Substitutions in a minibinder against a DUF6455 protein

The target is a DUF6455 domain-containing protein from Rhodobacterales.

Target sequence: MPRLGQIMTHFRLVQQMGKTTGTDVVAAHRKGYLSQQDWADMIEFCRGCSWAKECPNWLSRHHAASNAPEACINQQRFAALKALQEQEMR

Starting binder sequence: NLIKKFELSKEEIENMSYKEMVKWSDDKYDEMLKVPSARLREKILVTIIRNMQTFFSQNPLLLFLPDSILENNPEAVAALQAASKALLQ

Backbone model:
């Protein structure tokens, strides 16, 4: 058995990637532009991501970035959420 | 119904340690995989994720801790849970 649950690991990775790239996943959900199902899908995609073993290493090296790396299976979703977040701020 | 077996109340979650929440989530995900309906599995997954969201809304100081600290420092984690709850008052 892994020391941390696989689903909890990816739940936290999705939130960590959001924080690093300037997307607040919790706020996006609260404000209604990230549905509960869409959030769950991001986590499931992350669990199936071929780059997931490297994701923690990338996060440890980057305290802030403009975009998620192209290797991240959720890269386009993070970019879309960031665009919506920035549009609402205007 | 089947979905209710995967729900935790806010009070139940408030009384869970991080280790308990991890184990509960893993066990319930494994139960979910045995459900033959894809539609029901999607709803169950959403429910499992909602419980984790509630846990971290009650324990905000834990969300961004390194895995090594969460795994190897149970007294520190419990102290941060208590501090999180004091912060939210």
């Amino acid at each position: 058995m892994p020391r941390l649950g696989q689903i909890m690991t990816h739940f936290r990775l999705v939130q960590q990637m959001g924080k690093t790239t300037g997307t607040d996943v919790v706020a996006a959900h609260r404000k209604g532009y990230l549905s509960q199902q869409d959030w769950a899908d991001m986590i499931e995609f992350c669990r199936g991501c071929s780059w997931a073993k490297e994701c923690p290493n990338w996060l440890s090296r980057h305290h802030a970035a403009s975009n998620a790396p192209e290797a991240c299976i959720n890269q386009q979703r993070f970019a879309a959420l960031k665009a919506l977040q920035e549009q609402e701020m205007r | 119904n089947l979905i209710k077996k995967f729900e935790l109340s806010k009070e139940e979650i408030e009384n869970m340690s991080y280790k308990e929440m991890v184990k509960w989530s893993d066990d319930k995900y494994d139960e979910m995989l045995k459900v033959p309906s894809a539609r029901l599995r999607e709803k169950i997954l959403v429910t499992i994720i909602r419980n984790m969201q509630t846990f971290f809304s009650q324990n905000p100081l834990l969300l961004f801790l390194p895995d090594s600290i969460l795994e190897n420092n149970p007294e520190a984690v419990a102290a941060l849970q208590a501090a999180s709850k004091a912060l939210l008052q």

Every structure and effect described here comes from a model's prediction of the interface, not from measurement.

Round 1 puts Y18K+L63V+L65H+E71D into the binder, which ranks far worse than the start, our baseline. In the baseline, Y18 rests on target M8, E71 meets target R3, and the backbones of L63 and L65 hydrogen-bond to target R12. The model cannot place the variant reliably, though a lysine beside that greasy methionine is a plausible liability.

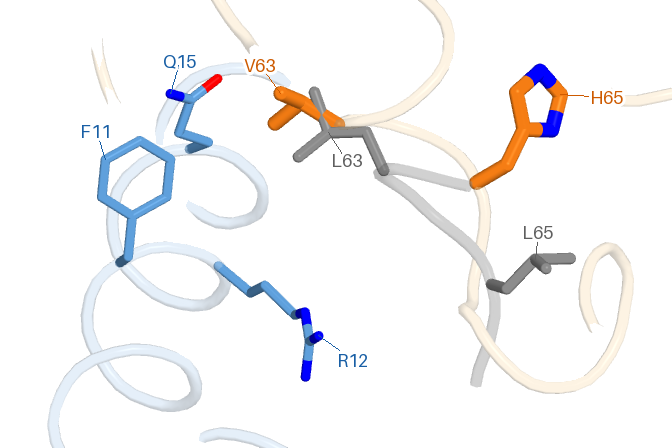
L63V+L65H beside target F11, R12 and Q15, with old side chains gray, new ones orange and target residues blue. Here and below, any dashes link polar atoms that lie close in one sampled model; the text follows the consensus of the predictions, so the two can differ.

Round 2, Y18R+L63E+P66D, ranks worse. Binder E63 keeps the backbone bond to target R12 and hydrogen-bonds to target Q15, while position 66 stays peripheral. The arginine at 18 finds no stable partner, so the lost packing against target M8 may be the cost.

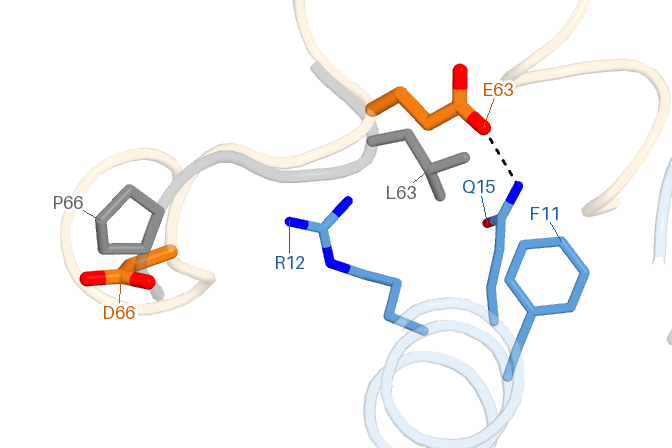
L63E+P66D with target F11, R12 and Q15.

In round 3, V22E+M52I+F64Y ranks better and becomes the baseline. Binder position 22 trades target M8 for the polar Q6, while I52 and Y64 keep their predecessors' partners. Elsewhere, binder M21 and F55 close onto target M8, and binder D26 bonds to the backbone of target I7. This suggests a snugger overall fit, though no single substitution can be credited.

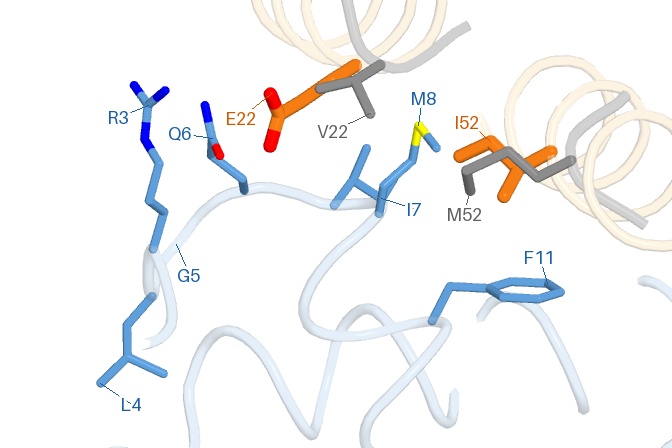
V22E+M52I near target Q6, I7, M8 and F11.

Round 4 tries E42S+V46S+Q53N and ranks about level, so the baseline stays. Both serines hydrogen-bond to target Q37 in place of packing. The shorter N53 still lies against target F11 and W39 but drops the bond to target Q36, so gains and losses may cancel.

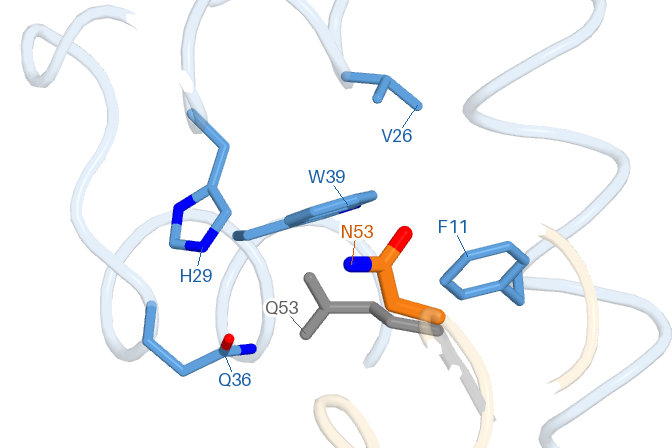
Q53N among target F11, Q36 and W39.

With Y18R+F55M+L65F+D67F, round 5 is much less likely to bind, by the model. Its pose is too uncertain to read. The substitutions remove two rings from target M8 and the aspartate that pairs with target R12, and either loss could matter.

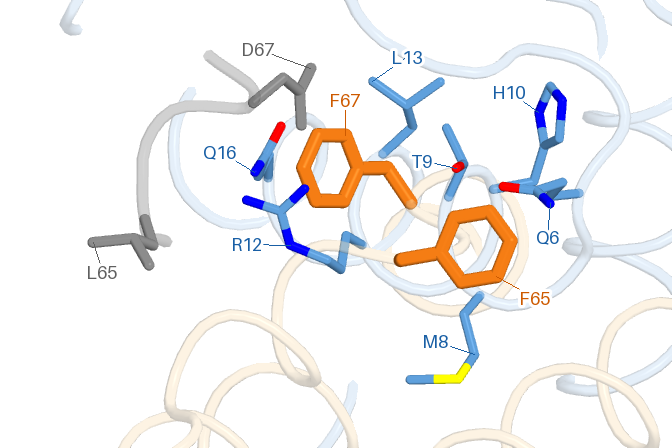
L65F+D67F laid onto the baseline pose, near target M8, T9, R12 and Q16.

Y18I+E22D+F55Y+Y64W ranks worse in round 6. Binder I18 still touches target M8, D22 hydrogen-bonds to target Q6, and W64 extends to target Q15. However, Y55 only grazes target M8, and the new contacts may not repay the thinner aromatic cover there.

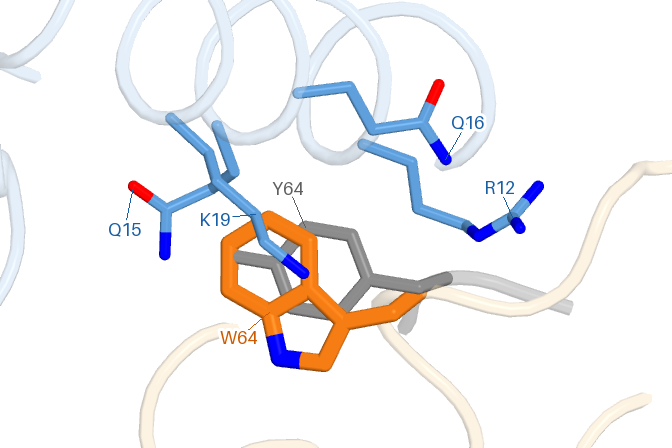
Y64W alongside target Q15, Q16 and K19.

Round 7 brings I49V+R50K+Y64F+L65A, which ranks better and is carried forward. The smaller V49 lets go of target I7 but stays on target F11, A40 and I43, and K50 settles against target Q36, which the arginine hardly reached. Position 64 returns to phenylalanine with the same partners. A65 keeps the bond to target R12, which uses the backbone and needs no large side chain.

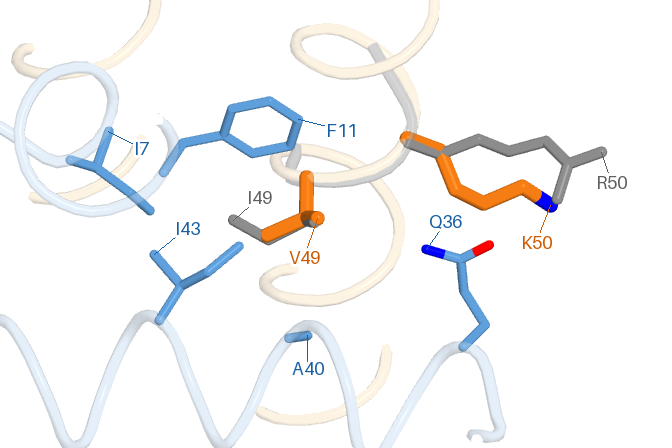
I49V+R50K facing target I7, F11, Q36, A40 and I43.

Round 8, I48E+F56V+L62V+D67K, ranks far worse than this new baseline. Binder F56 spans target M8, F11 and R12, whereas valine holds none of them. K67 replaces the acid paired with target R12 by a like charge, V62 loses its backbone bond to that arginine, and E48 finds no partner. The grip around target R12 seems to come apart.

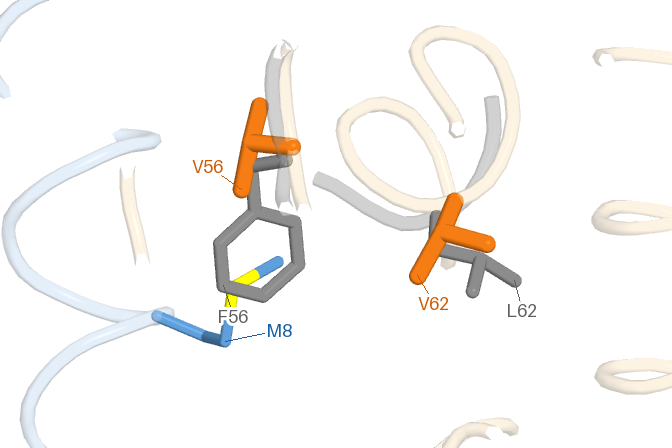
F56V+L62V near target M8, with the old binder laid onto the new pose.

In round 9, E42T+F56W+E71Y also ranks far worse. W56 touches the same target residues as the phenylalanine, T42 stays marginal, and Y71 leans on target M1 and P2. Yet binder S25, D26 and L63 lose contacts with target M8, I7 and F11, respectively. Perhaps the larger indole wedges the surfaces apart.

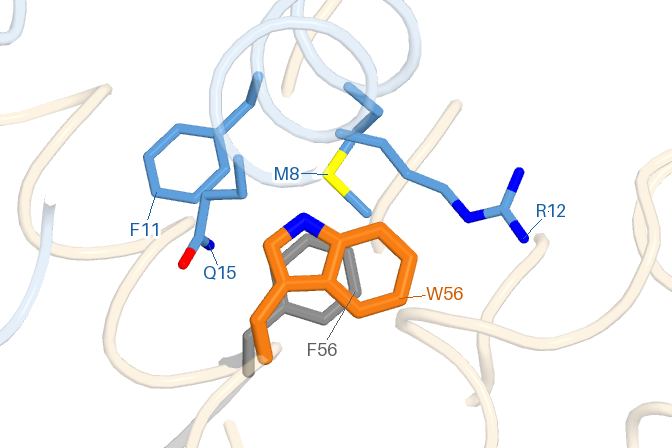
F56W against target M8, F11, R12 and Q15.

The model finds round 10, E22V+L45R+V49M, less likely to bind. Binder R45 gains salt bridges to target D41 and E44, but V22 gives up one that the baseline makes to target R3, and M49 exchanges target F11 for I7. The new charge pairs apparently do not offset the losses.

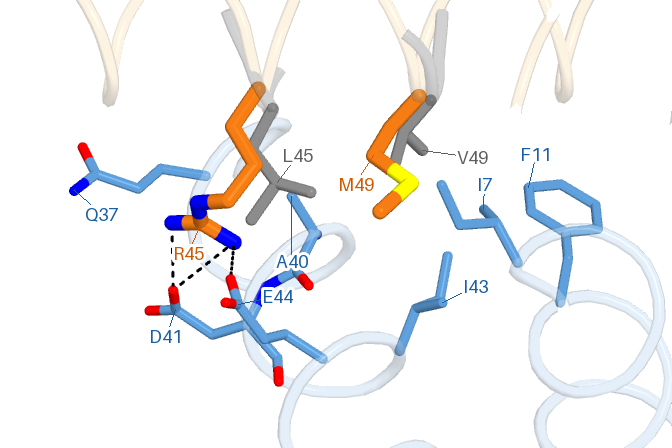
L45R+V49M with target I7, F11, A40, D41 and E44.

For round 11, M21I+I48W+V49F ranks much worse. I21 stays on target M8, W48 reaches target I7, and F49 spreads to target Q36 and W39. Meanwhile binder Y29 loses target R47, and D26 loses its hydrogen bond to target Q6. The added bulk probably displaces the neighboring binder helix that carries both.

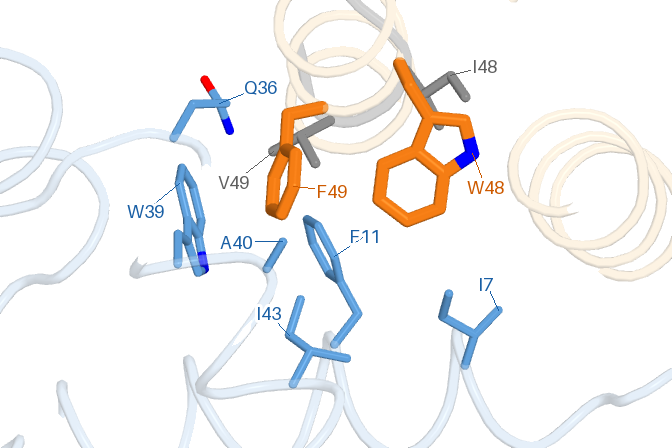
I48W+V49F near target I7, F11, Q36 and W39, with the old binder laid onto the new pose.

Round 12 makes D26N+Y29P+M32H+D67W and is far less likely to bind, by the model. No dependable pose emerges. Baseline Y29 lies on target I7 and hydrogen-bonds to target E44 and R47; proline cannot make those bonds and tends to break helices. Tryptophan at 67 also rules out the salt bridge to target R12.

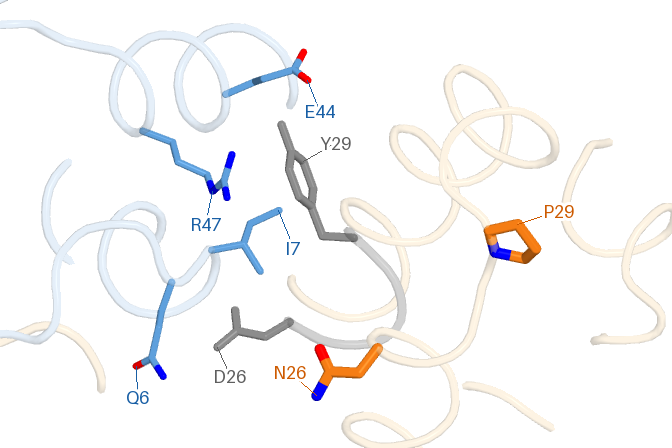
D26N+Y29P laid onto the baseline pose, beside target Q6, I7, E44 and R47.

V49I+N59Y+A65L, in round 13, ranks worse. Two positions revert to their starting residues: I49 regains target I7, and L65 keeps the backbone bond to target R12. Position 59 makes no lasting contact either way. These contacts do not explain the drop.

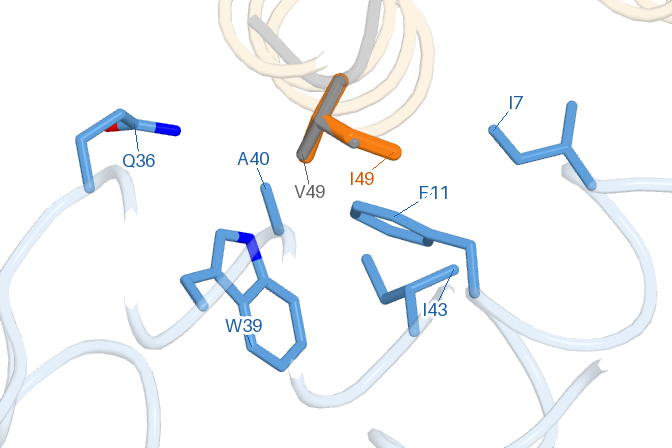
V49I among target I7, F11, A40 and I43.

Round 14, D26W+E42H+I52V, ranks better and takes over as baseline. Where E42 only brushes target Q37, H42 rests on it and hydrogen-bonds to target D41, an acid that should suit histidine better than glutamate. W26 lies against target Q6 without the aspartate's hydrogen bonds, and V52 releases target I7 while keeping M8 and F11. The three contributions cannot be separated.

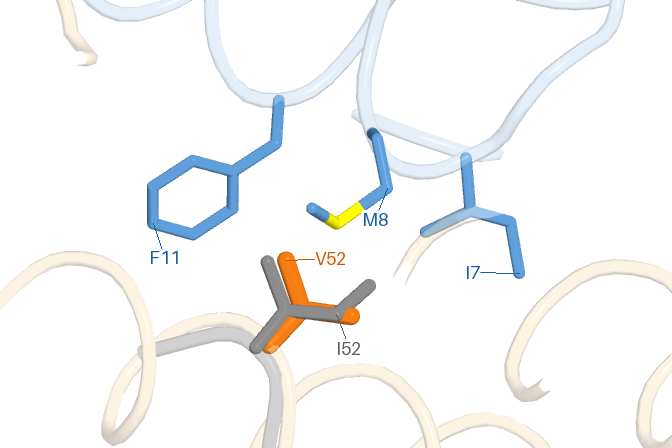
I52V beside target I7, M8 and F11.

In round 15, E22S+L62D+D67L ranks far worse. The model offers no trustworthy placement. In the baseline, E22 and D67 pair with target R3 and R12, so removing both acids is a likely cause. A new acid at 62, whose backbone bonds to target R12 in the baseline, does not rescue the design.

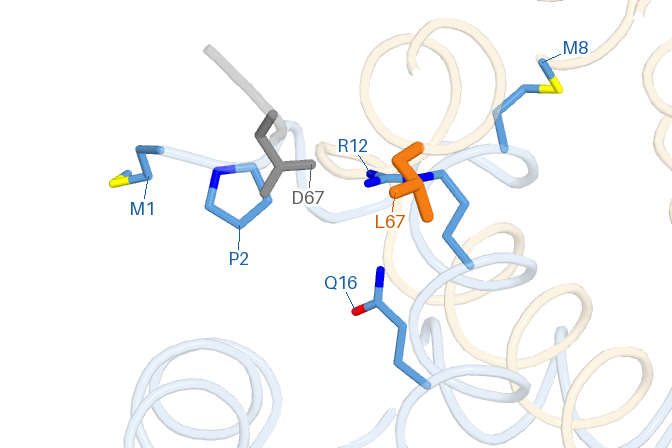
D67L laid onto the baseline pose, near target P2 and R12.

S25A+H42S+A65L leaves round 16 much less likely to bind, by the model. S42 hydrogen-bonds to target Q37 but loses target D41, while A25 stays marginal and L65 keeps its backbone bond. The lost link to the acid may contribute, but such modest changes hardly account for so large a fall.

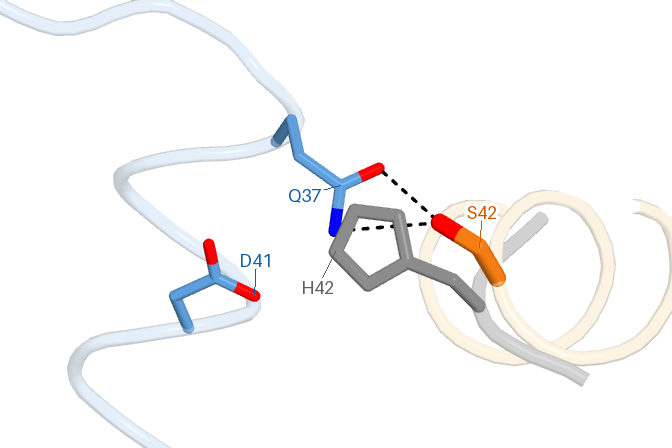
H42S with target Q37 and D41.

Round 17, V49I+Q53E+F55W, ranks worse. I49 again reaches target I7 and W55 stays on target M8, but E53 loses target W39. Binder L62 and L63 also lose their backbone bonds to target R12, which suggests that changes in the helix unsettle the loop that follows it.

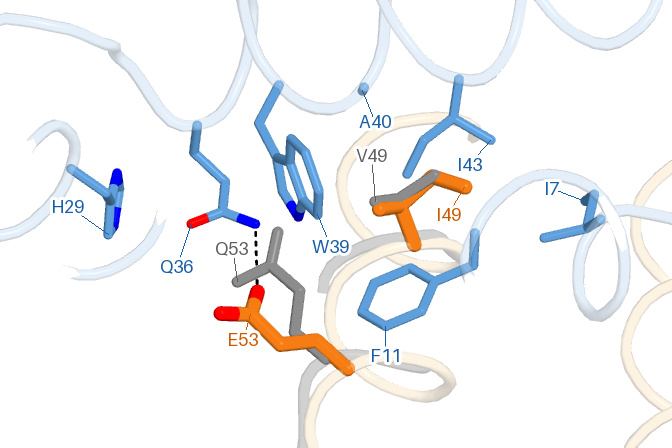
V49I+Q53E facing target I7, F11, Q36, W39 and I43.

The best design overall comes from round 14 and ranks far better than the start, with a confidently predicted interface. It carries V22E+D26W+E42H+I49V+R50K+M52V+L65A.

Final binder sequence: NLIKKFELSKEEIENMSYKEMEKWSWDKYDEMLKVPSARLRHKILVTIVKNVQTFFSQNPLLLFAPDSILENNPEAVAALQAASKALLQ

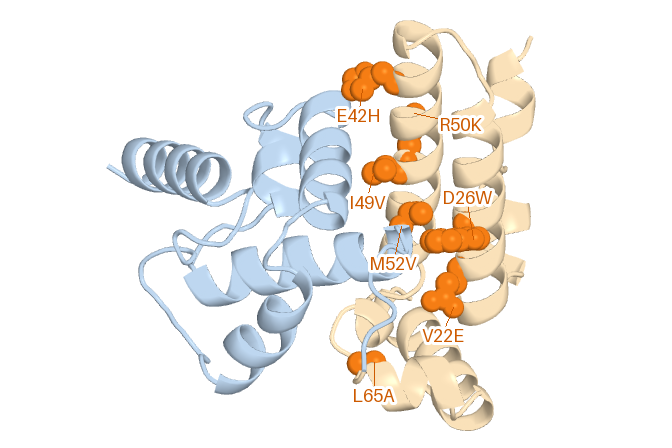
The final complex, with the target pale blue, the binder pale orange and side chains that differ from the start as orange spheres.

The predictions favor a binder that covers the target's hydrophobic patch without overfilling it. That means binder Y18, M21 and F55 around target M8, phenylalanine at 56 across target M8, F11 and R12, and compact valines at 49, on target A40 and I43, and at 52, on target M8 and F11.

Around that core, they favor matched polar partners. Target R12 takes an acid at binder 67 and backbone bonds from 62, 63 and 65, with alanine preferred at 65. Binder E22 and E71 pair with target R3, Y29 bonds to target E44 and R47, H42 to target D41, and Q53 to target Q36.

Because the substitutions come in groups, each preference is an inference. Still, the predictions consistently disfavor designs that replace binder Y18, F56 or D67, or that enlarge V49, even when the bigger side chain touches more of the target.